# An antibody against an archaeal heavy-metal-associated domain

The surface covered by this antibody consists of two helices and the loops beside them, with acidic side chains next to a small hydrophobic patch. It belongs to a heavy-metal-associated domain-containing protein from a Candidatus Woesearchaeota archaeon. All structures and binding effects described here were computed, and experiments would be needed to confirm them.

Target sequence: MKTTITVKGTHCQSCAVLIKDICSEIPGVVRCDVDVKTGKTVIEHTGKLDLAKIKKEIESVGKYTVVV

Starting antibody Fv: VH: EVQLVESGAEVKKPGASVKVSCKASGYTSTRNYIHWVRQAPGQRLEWMGWIRIDTGFTKYSQKFQDRVTITRDTSASTAYMELSSLRSEDTAIYYCARRDYVYDSSTGSAKYSVAGYWGQGTLVTVSS VL: QSALTQPASVSGSPGQSITISCTGTSSDVGDLLGVSWFQQHPGKAPKLMLYDVSNRASGVSSRFSGSKSGNTASLTISGLQAEDEADYYCSSYLSGGKHVFGGGTKLTVL

Predicted complex (target, then binder):
């Protein structure tokens, strides 16, 4: 399954690494692809995705806004 | 200032296990990772895995995933790496290293700093 | 090791500039996300010099700079000094939250 979110406030490659790290720590996530310029983030996963946890984790580490 | 102090050198026989500790002191953030990296004599650095300290979540290198276990004791500010079924080729210096996220106030974005603080290294010698 | 390729050795004279390359050789390293550079003197732990391609770690001389073009990251050391003689490693993010080091480059200052 694929779920797309938008992370506003991404500016650099480290933003992509941060988002990928957070995604990799969520159960069922297989892959996380981040477009730094647009903030488009495509999450490939099995089962139910904990979007609330992903949003909380990303927004806690910088001036990021996650649009689900 | 963050400091990482590892346990002392170990001599082991093939087939045994070793558990190396890494005690962190000084200022720490709530989202931080301890990486374990080894270096055999005259060889390159090899990433073994990491643990996220606040959650205990781990990731392992595919090469080591069947023999390595990384744990932590948050009350002691200590991470551990245990390598089982030791072989002579496991003779190496084992480093712990701390990864943090570094906040960039100019952009408001977090930047991560891979392994900005390193332990002194623990020599593990595996010989019969 | 095969995921990041570095030259085995590089040499330069005091006062010169040298560049050490780090090239991604597999899809797992992608566009070299979050490249860091480490200096290691004999018998010492590695020391972080650069992170996120071009950012200097605290206390690192401005003689050290970093860049990236395509799938190759570069560490440049200007004004070479004798104490710069060391091994240099790049590292990068792998997919799935994993990490990898390059094979290392021995810098000799002649």
């Amino acid at each position: 399954m694929k779920t797309t979110i938008t992370v506003k406030g991404t500016h650099c490659q480290s933003c992509a690494v941060l988002i990928k790290d957070i995604c990799s720590e969520i159960p069922g996530v297989v892959r996380c692809d981040v477009d730094v310029k647009t903030g488009k983030t495509v999450i490939e996963h099995t089962g139910k995705l904990d979007l609330a946890k992903i949003k909380k984790e990303i927004e806690s580490v910088g001036k990021y806004t996650v649009v689900v | 200032e963050v400091q990482l102090v590892e346990s002392g050198a170990e001599v082991k026989k093939p087939g045994a296990s070793v558990k190396v500790s890494c005690k962190a002191s000084g200022y720490t953030s709530t989202r931080n990772y301890i990486h374990w990296v080894r270096q055999a004599p005259g060889q390159r650095l090899e990433w073994m895995g990491w643990i996220r300290i606040d959650t205990g979540f781990t990731k392992y290198s595919q090469k080591f995933q069947d023999r390595v276990t990384i744990t932590r004791d948050t009350s002691a500010s200590t991470a551990y790496m245990e390598l089982s079924s030791l072989r002579s080729e496991d003779t190496a210096i084992y480093y712990c290293a701390r990864r943090d996220y570094v906040y960039d106030s100019s952009t408001g974005s977090a930047k991560y700093s891979v392994a900005g603080y390193w332990g002194q290294g623990t020599l593990v010698t595996v010989s019969s | 090791q095969s995921a990041l390729t570095q030259p085995a050795s590089v040499s330069g004279s005091p006062g010169q500039s040298i560049t050490i390359s780090c090239t991604g050789t597999s899809s797992d390293v992608g566009d070299l996300l979050g490249v860091s550079w480490f200096q290691q003197h004999p018998g010492k732990a590695p020391k972080l010099m650069l992170y996120d391609v071009s950012n200097r770690a605290s206390g690192v001389s401005s003689r050290f700079s970093g860049s990236k073009s395509g799938n190759t990251a570069s560490l440049t050391i200007s004004g070479l000094q004798a104490e710069d003689e060391a091994d240099y490693y790049c590292s990068s993010y792998l997919s799935g939250g994993k990490h990898v080091f390059g094979g290392g480059t021995k810098l000799t200052v002649l």

HC and LC mark heavy- and light-chain residues, numbered sequentially along each chain rather than by an antibody scheme. Residues without a prefix belong to the target. Each variant was built from and compared with the reference, the best design so far.

## The acidic side of the helices

HC Trp50→Gly/HC Arg52→Pro/HC Tyr101→Phe was predicted to bind worse than the starting design. HC Trp50 had rested against Glu25, while HC Arg52 formed salt bridges with Glu25 and Glu57. Glycine lost contact, and proline touched Glu25 without offering a charge, probably a poor exchange on this acidic surface. HC Phe101 kept Leu18 and reached Val61, but lacked tyrosine's hydrogen bond to Asp21.

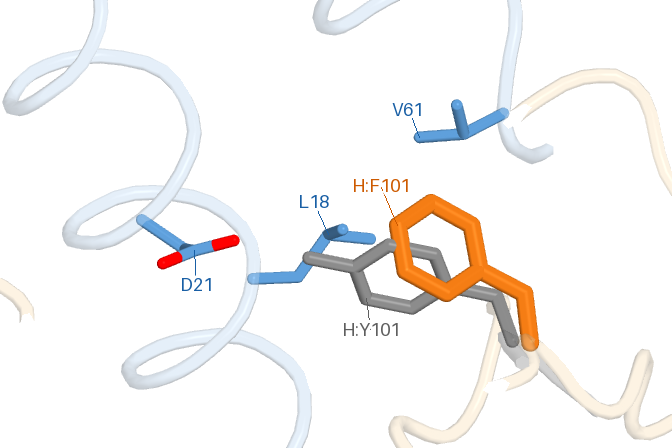
HC Tyr101→Phe beside Leu18, Asp21 and Val61, with the old side chain gray, the new one orange and target residues blue. The close-ups each come from a single predicted structure, whose polar contacts are dashed; some don't hold up in repeat predictions, and the text doesn't count them.

The calculation strongly disfavored HC Arg31→Pro/HC Tyr112→Phe/LC Gly97→Leu. No reliable binding arrangement emerged, so new contacts could not be assessed. HC Arg31 had also paired with Glu25 and Glu57, and removing its charge may have mattered. HC Tyr112 had lain against Val17, and LC Gly97 had only grazed Ser24.

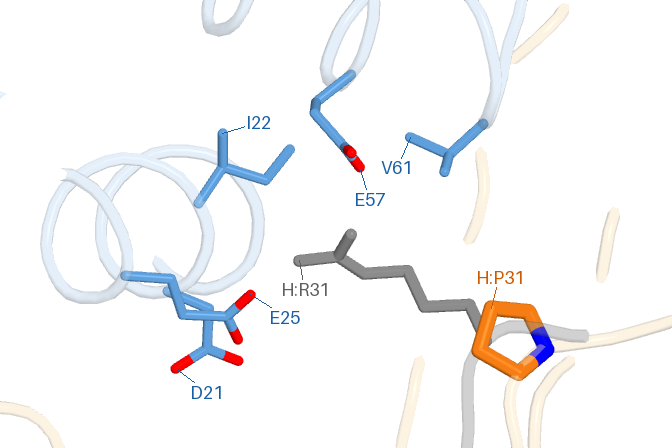
HC Arg31→Pro, overlaid on the earlier pose, near Asp21, Glu25 and Glu57.

## The long HC loop and the target's loops

HC Tyr101→Phe/HC Tyr103→Phe/HC Gly108→Leu was predicted to be damaging. The phenylalanines retained contact with Leu18 and Gly62, respectively, although the bond to Asp21 disappeared. HC Leu108 leaned on Lys63 but lost glycine's backbone hydrogen bond to it. Glycine permits backbone shapes that other residues resist, which may suit this part of the loop.

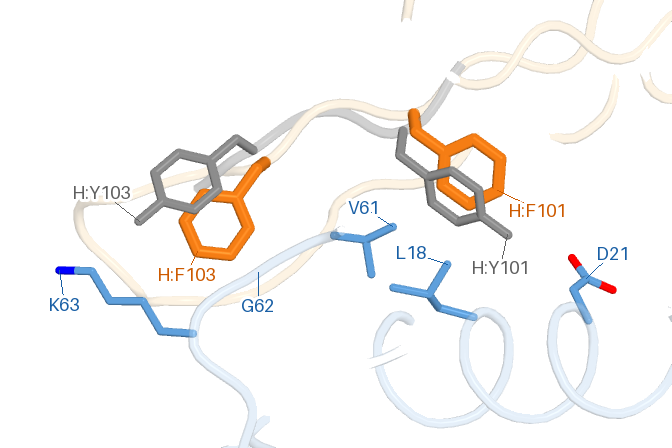
HC Tyr101→Phe/HC Tyr103→Phe with Leu18, Asp21, Gly62 and Lys63.

HC Tyr101→Phe/HC Ser109→Asn/LC Gly97→Gln was predicted to bind better and became the reference. Serine had hydrogen-bonded to the Gly9 backbone; asparagine's amide engaged the backbones of both Gly9 and Lys63. HC Phe101 covered Leu18 and Val61, and LC Gln97 bonded to Asp21 through its backbone, perhaps replacing the missing tyrosine hydroxyl.

The antibody shifted, gaining a backbone bond between HC Ala110 and Val61 while losing the one at HC Gly108 and the HC Arg99 salt bridge to Asp21. HC Phe101 had also appeared in two disfavored variants, so its value could not be separated from that of its companions.

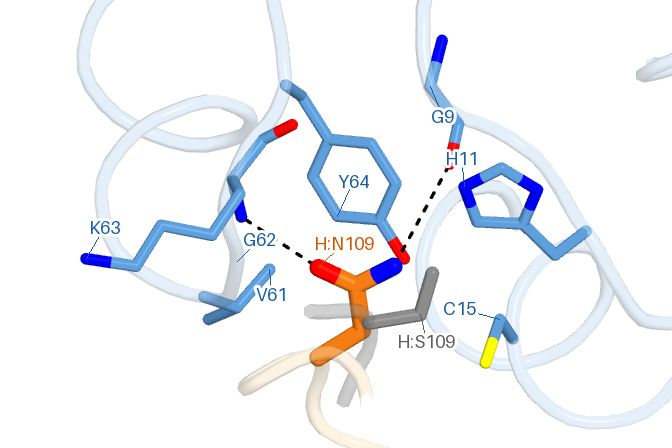
HC Ser109→Asn among Gly9, Gly62, Lys63 and Tyr64.

A large loss of binding was predicted for HC Asn109→His/HC Ala110→Gly/HC Gly116→Asp/LC Gln97→Gly. In a shifted pose, histidine lay against Cys12, Ser14, Cys15, Leu18 and Tyr64 but made neither of asparagine's hydrogen bonds. HC Gly110 kept its backbone bond to Val61 without alanine's packing, LC Gly97 released Asp21, and HC Asp116 made no lasting contact. Touching more residues apparently did not replace well-placed polar groups.

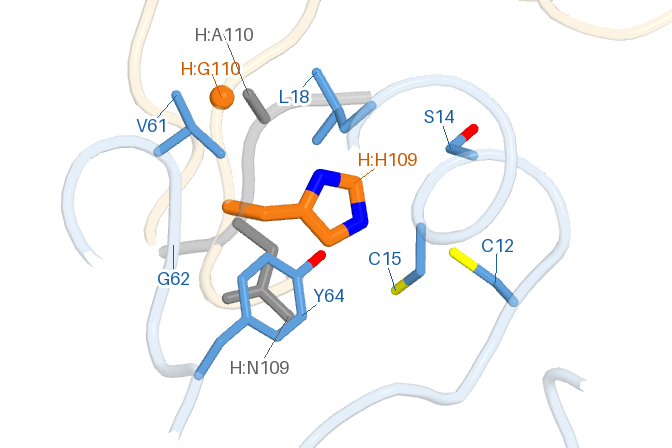
HC Asn109→His/HC Ala110→Gly with Cys12, Cys15, Leu18, Val61 and Tyr64.

## Aromatic side chains over the helices

HC Tyr33→Asn/HC Tyr112→Asn was predicted to bind much worse. HC Asn33 preserved a hydrogen bond to Glu25 but lost the ring's packing, while position 112 moved from Ser14 to bond with Asp21. The displaced antibody gained salt bridges but lost contacts with Gly9, His11 and Val61, suggesting that the rings had helped position it.

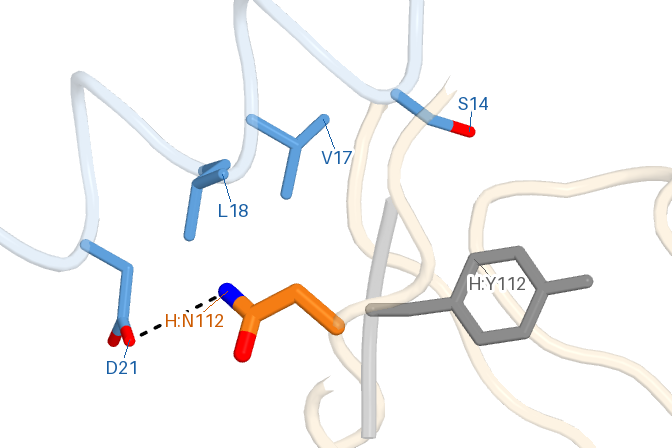
HC Tyr112→Asn near Ser14, Val17, Leu18 and Asp21.

HC Phe101→Val/LC Tyr93→Ala was predicted to be severely damaging, and its placement on the target was uncertain. The mutations removed the ring covering Leu18 and Val61 and a hydroxyl bonded to Asp21. Valine may have been too short to span the hydrophobic patch.

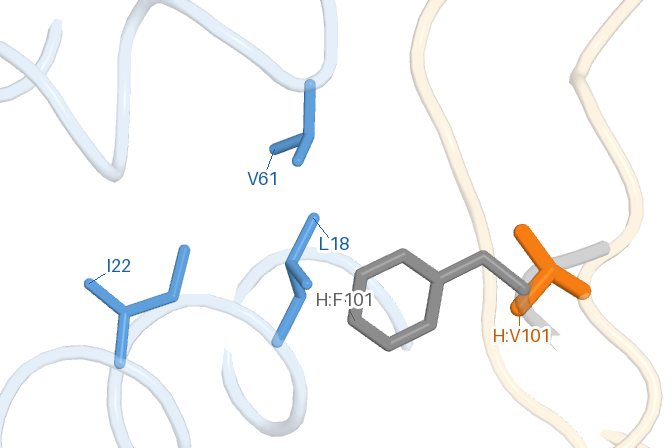
HC Phe101→Val with Leu18, Ile22 and Val61.

## The LC edge and the flanks of the HC loop

HC Gly108→Glu/LC Ser95→Lys/LC Gly96→Leu/LC Gln97→Phe was disfavored by the calculation. HC Glu108 formed a salt bridge with Lys63 and LC Lys95 another with Asp33. LC Leu96 met the target's Arg31, and LC Phe97 traded Asp21 for a broad patch including Lys20, Val29 and Val30. However, the pose changed, and HC Tyr33 and HC Trp50 stopped packing against Glu25. The new peripheral contacts may have come at the expense of established ones.

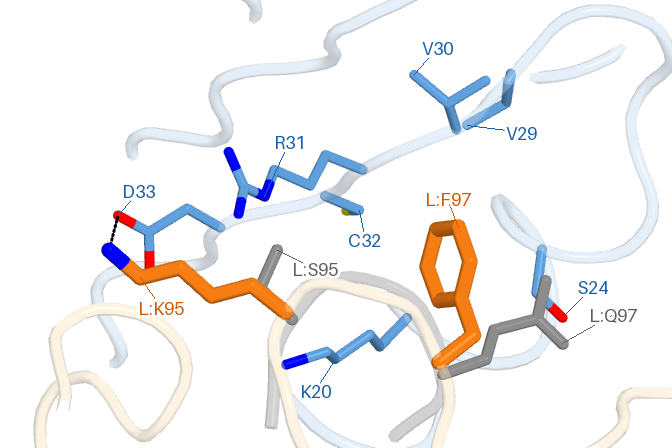
LC Gln97→Phe/LC Ser95→Lys near target Lys20, Val30, Arg31 and Asp33, with the old binder overlaid on the new pose.

For HC Tyr33→Glu/HC Ala110→Gly/LC Ser95→Val, predicted binding fell sharply, with no dependable pose. Glutamate replaced a hydrogen-bond partner of Glu25 with a like charge, plausibly causing repulsion. Glycine removed the methyl group that had met Val61, whereas LC Ser95 had had little contact to lose.

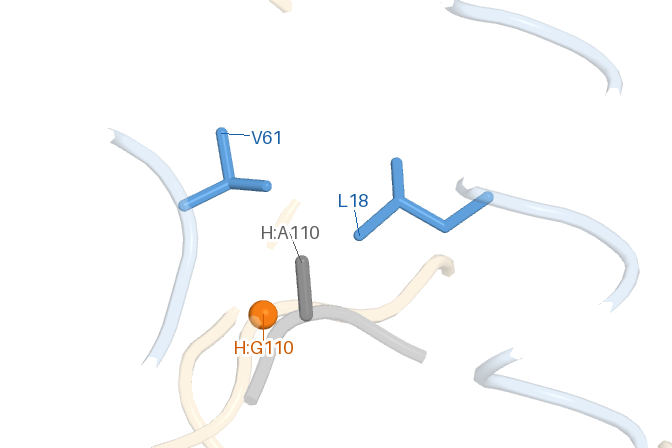
HC Ala110→Gly beside Leu18 and Val61.

HC Thr107→Gln/HC Tyr112→Leu/LC Leu33→Tyr/LC Ser95→Asp was also predicted to bind far worse and could not be placed confidently. HC Thr107 had contacted His11 and HC Tyr112 had contacted Ser14, while both LC residues only skimmed the target. The contacts did not identify a cause.

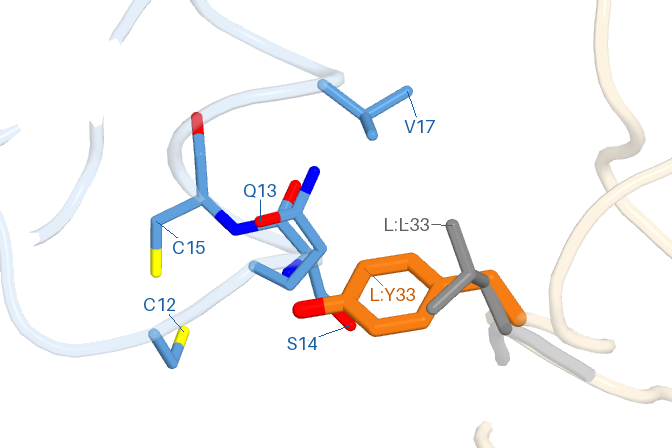
LC Leu33→Tyr, overlaid on the earlier pose, near Gln13, Ser14 and Val17.

The calculation disfavored HC Thr107→Asp/HC Ala110→Leu/HC Tyr112→Glu/LC Gly96→Asp. HC Asp107 hydrogen-bonded to His11, HC Leu110 added Leu18 to its Val61 contact, and HC Glu112 bonded to Ser14 through its backbone. LC Asp96 merely brushed Val30. As the antibody shifted, HC Arg31 lost Glu57 and Ser60. The added negative charge may have been unwelcome near an acidic surface.

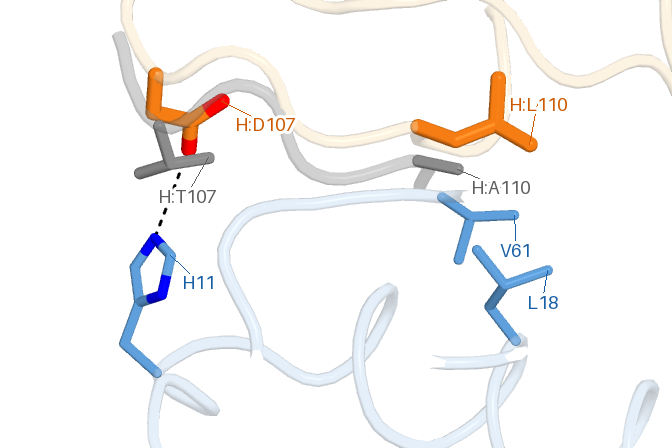
HC Ala110→Leu/HC Thr107→Asp with His11, Leu18 and Val61.

HC Tyr103→Val/LC Leu33→Phe/LC Gln97→Glu was predicted to weaken binding. LC Phe33 spread over Gln13, Ala16, Val17 and Lys20, while HC Val103 made no steady contact. LC Glu97 left Asp21 for Ser24, possibly through charge repulsion, and the altered pose again lost the aromatic packing on Glu25.

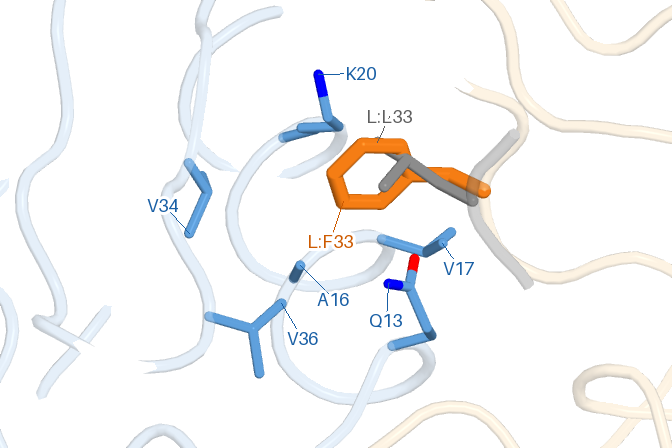
LC Leu33→Phe near Gln13, Ala16, Val17 and Lys20, with the old binder overlaid on the new pose.

## Around His11 and Ser14

HC Thr107→Trp/HC Lys111→Val/LC Ser95→Glu/LC Gly96→Gln was predicted to be highly damaging. Tryptophan did not keep threonine's contact with His11, valine remained as marginal as lysine had been, and neither new LC residue engaged the target. The backbone bonds from HC Ala110 to Val61 and LC Gln97 to Asp21 vanished, suggesting that both loops had been disturbed.

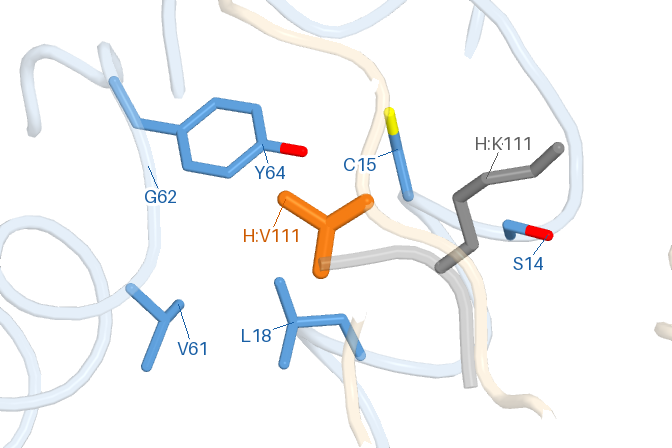
HC Lys111→Val near Ser14, Cys15, Leu18 and Tyr64.

HC Phe57→Val/HC Asp100→Glu/HC Ala115→Leu/LC Leu33→Phe was favored by the calculation and became the reference. HC Val57 still touched Glu25, and LC Phe33 settled against Ser14, which leucine had only grazed. This time the ring was accommodated without a change of pose. HC positions 100 and 115 had no steady target contact before or after, so any contribution from them was probably indirect.

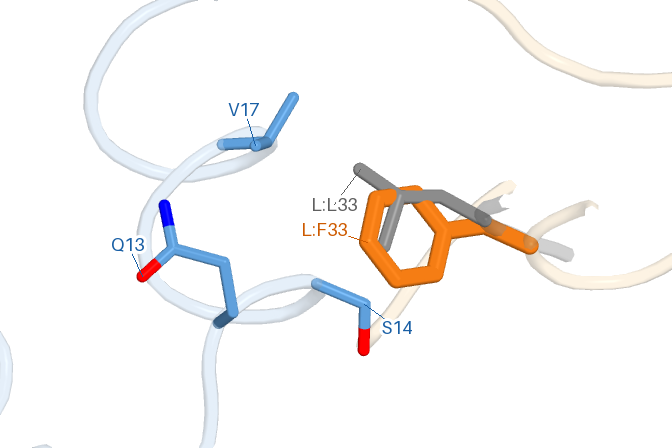
LC Leu33→Phe beside Gln13, Ser14 and Val17.

HC Thr107→Trp/LC Tyr93→Thr was predicted to be advantageous and was carried forward as the reference. Here tryptophan did pack against His11, offering a broader face than threonine. HC Ala110 and HC Lys111 gained backbone bonds to Tyr64 and Ser14. LC Thr93 gave up tyrosine's bond to Asp21, which was therefore dispensable in this setting. Tryptophan's different behavior earlier suggests that its fit depended on the surrounding residues.

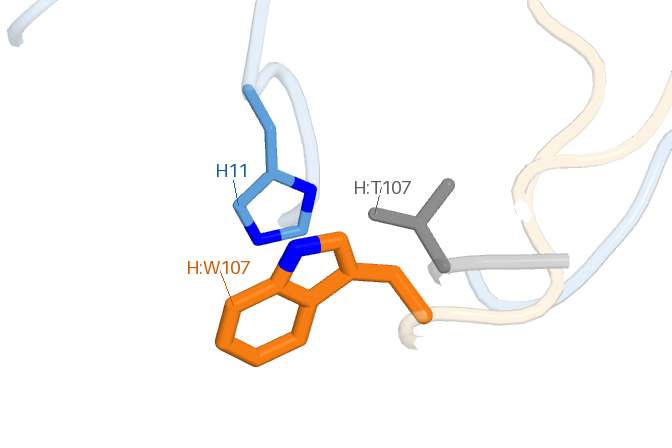
HC Thr107→Trp beside His11.

HC Phe101→Tyr/HC Asn109→Ser/LC Phe33→Leu/LC Gln97→Gly, which restored four starting residues, was predicted to bind far worse. Tyrosine lost Val61, serine bonded to Lys63 but not Gly9, and leucine moved from Ser14 to Gln13 and Val17. Glycine gave up Leu18 and Asp21. This supported the four residues as a group without ranking them.

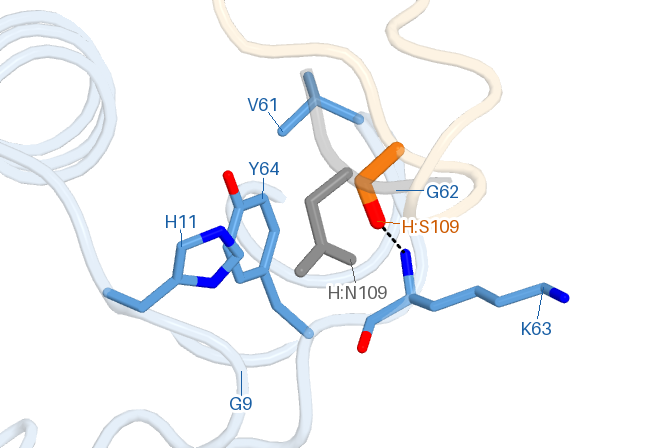
HC Asn109→Ser among Gly9, Gly62, Lys63 and Tyr64.

## The whole interface

The best design was the reference established by HC Thr107→Trp/LC Tyr93→Thr. It also retained HC Phe57→Val/HC Asp100→Glu/HC Tyr101→Phe/HC Ser109→Asn/HC Ala115→Leu/LC Leu33→Phe/LC Gly97→Gln. It was predicted to bind far better than the start, with a confidently modelled interface.

Final antibody Fv: VH: EVQLVESGAEVKKPGASVKVSCKASGYTSTRNYIHWVRQAPGQRLEWMGWIRIDTGVTKYSQKFQDRVTITRDTSASTAYMELSSLRSEDTAIYYCARREFVYDSSWGNAKYSVLGYWGQGTLVTVSS VL: QSALTQPASVSGSPGQSITISCTGTSSDVGDLFGVSWFQQHPGKAPKLMLYDVSNRASGVSSRFSGSKSGNTASLTISGLQAEDEADYYCSSTLSGQKHVFGGGTKLTVL

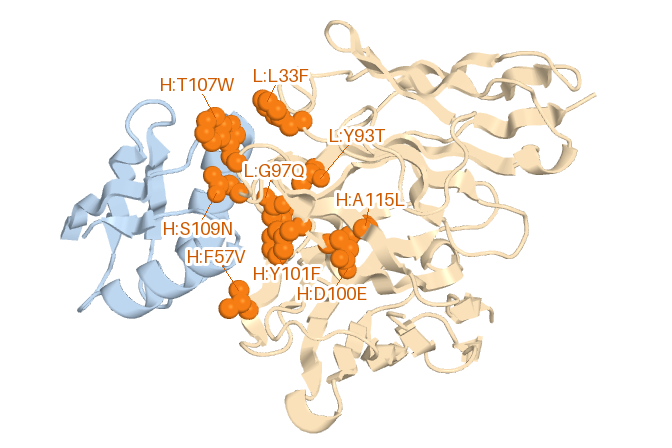
The final complex, with the target pale blue, the binder pale orange and side chains differing from the start as orange spheres.

Because mutations always came in groups, individual preferences remain inferences. On the acidic side, the predictions favor arginines at HC 31 and 52 facing Glu57 and Glu25, with HC Tyr33 and HC Trp50 against Glu25. They favor phenylalanine at HC 101 over Leu18 and Val61, and a neutral amide at LC 97 beside Asp21. Along the target's loops, they favor HC Asn109 bonding to the backbone, flanked by small HC Gly108 and HC Ala110. Rings at HC 107 and LC 33 suit His11 and Ser14 when the surrounding loops accommodate them.

The predictions argue against adding acidic residues near Asp21 or Glu25, removing either arginine, or replacing HC Tyr112, LC Ser95 or LC Gly96. They also disfavor new peripheral contacts that pull the antibody's aromatic rings away from Glu25.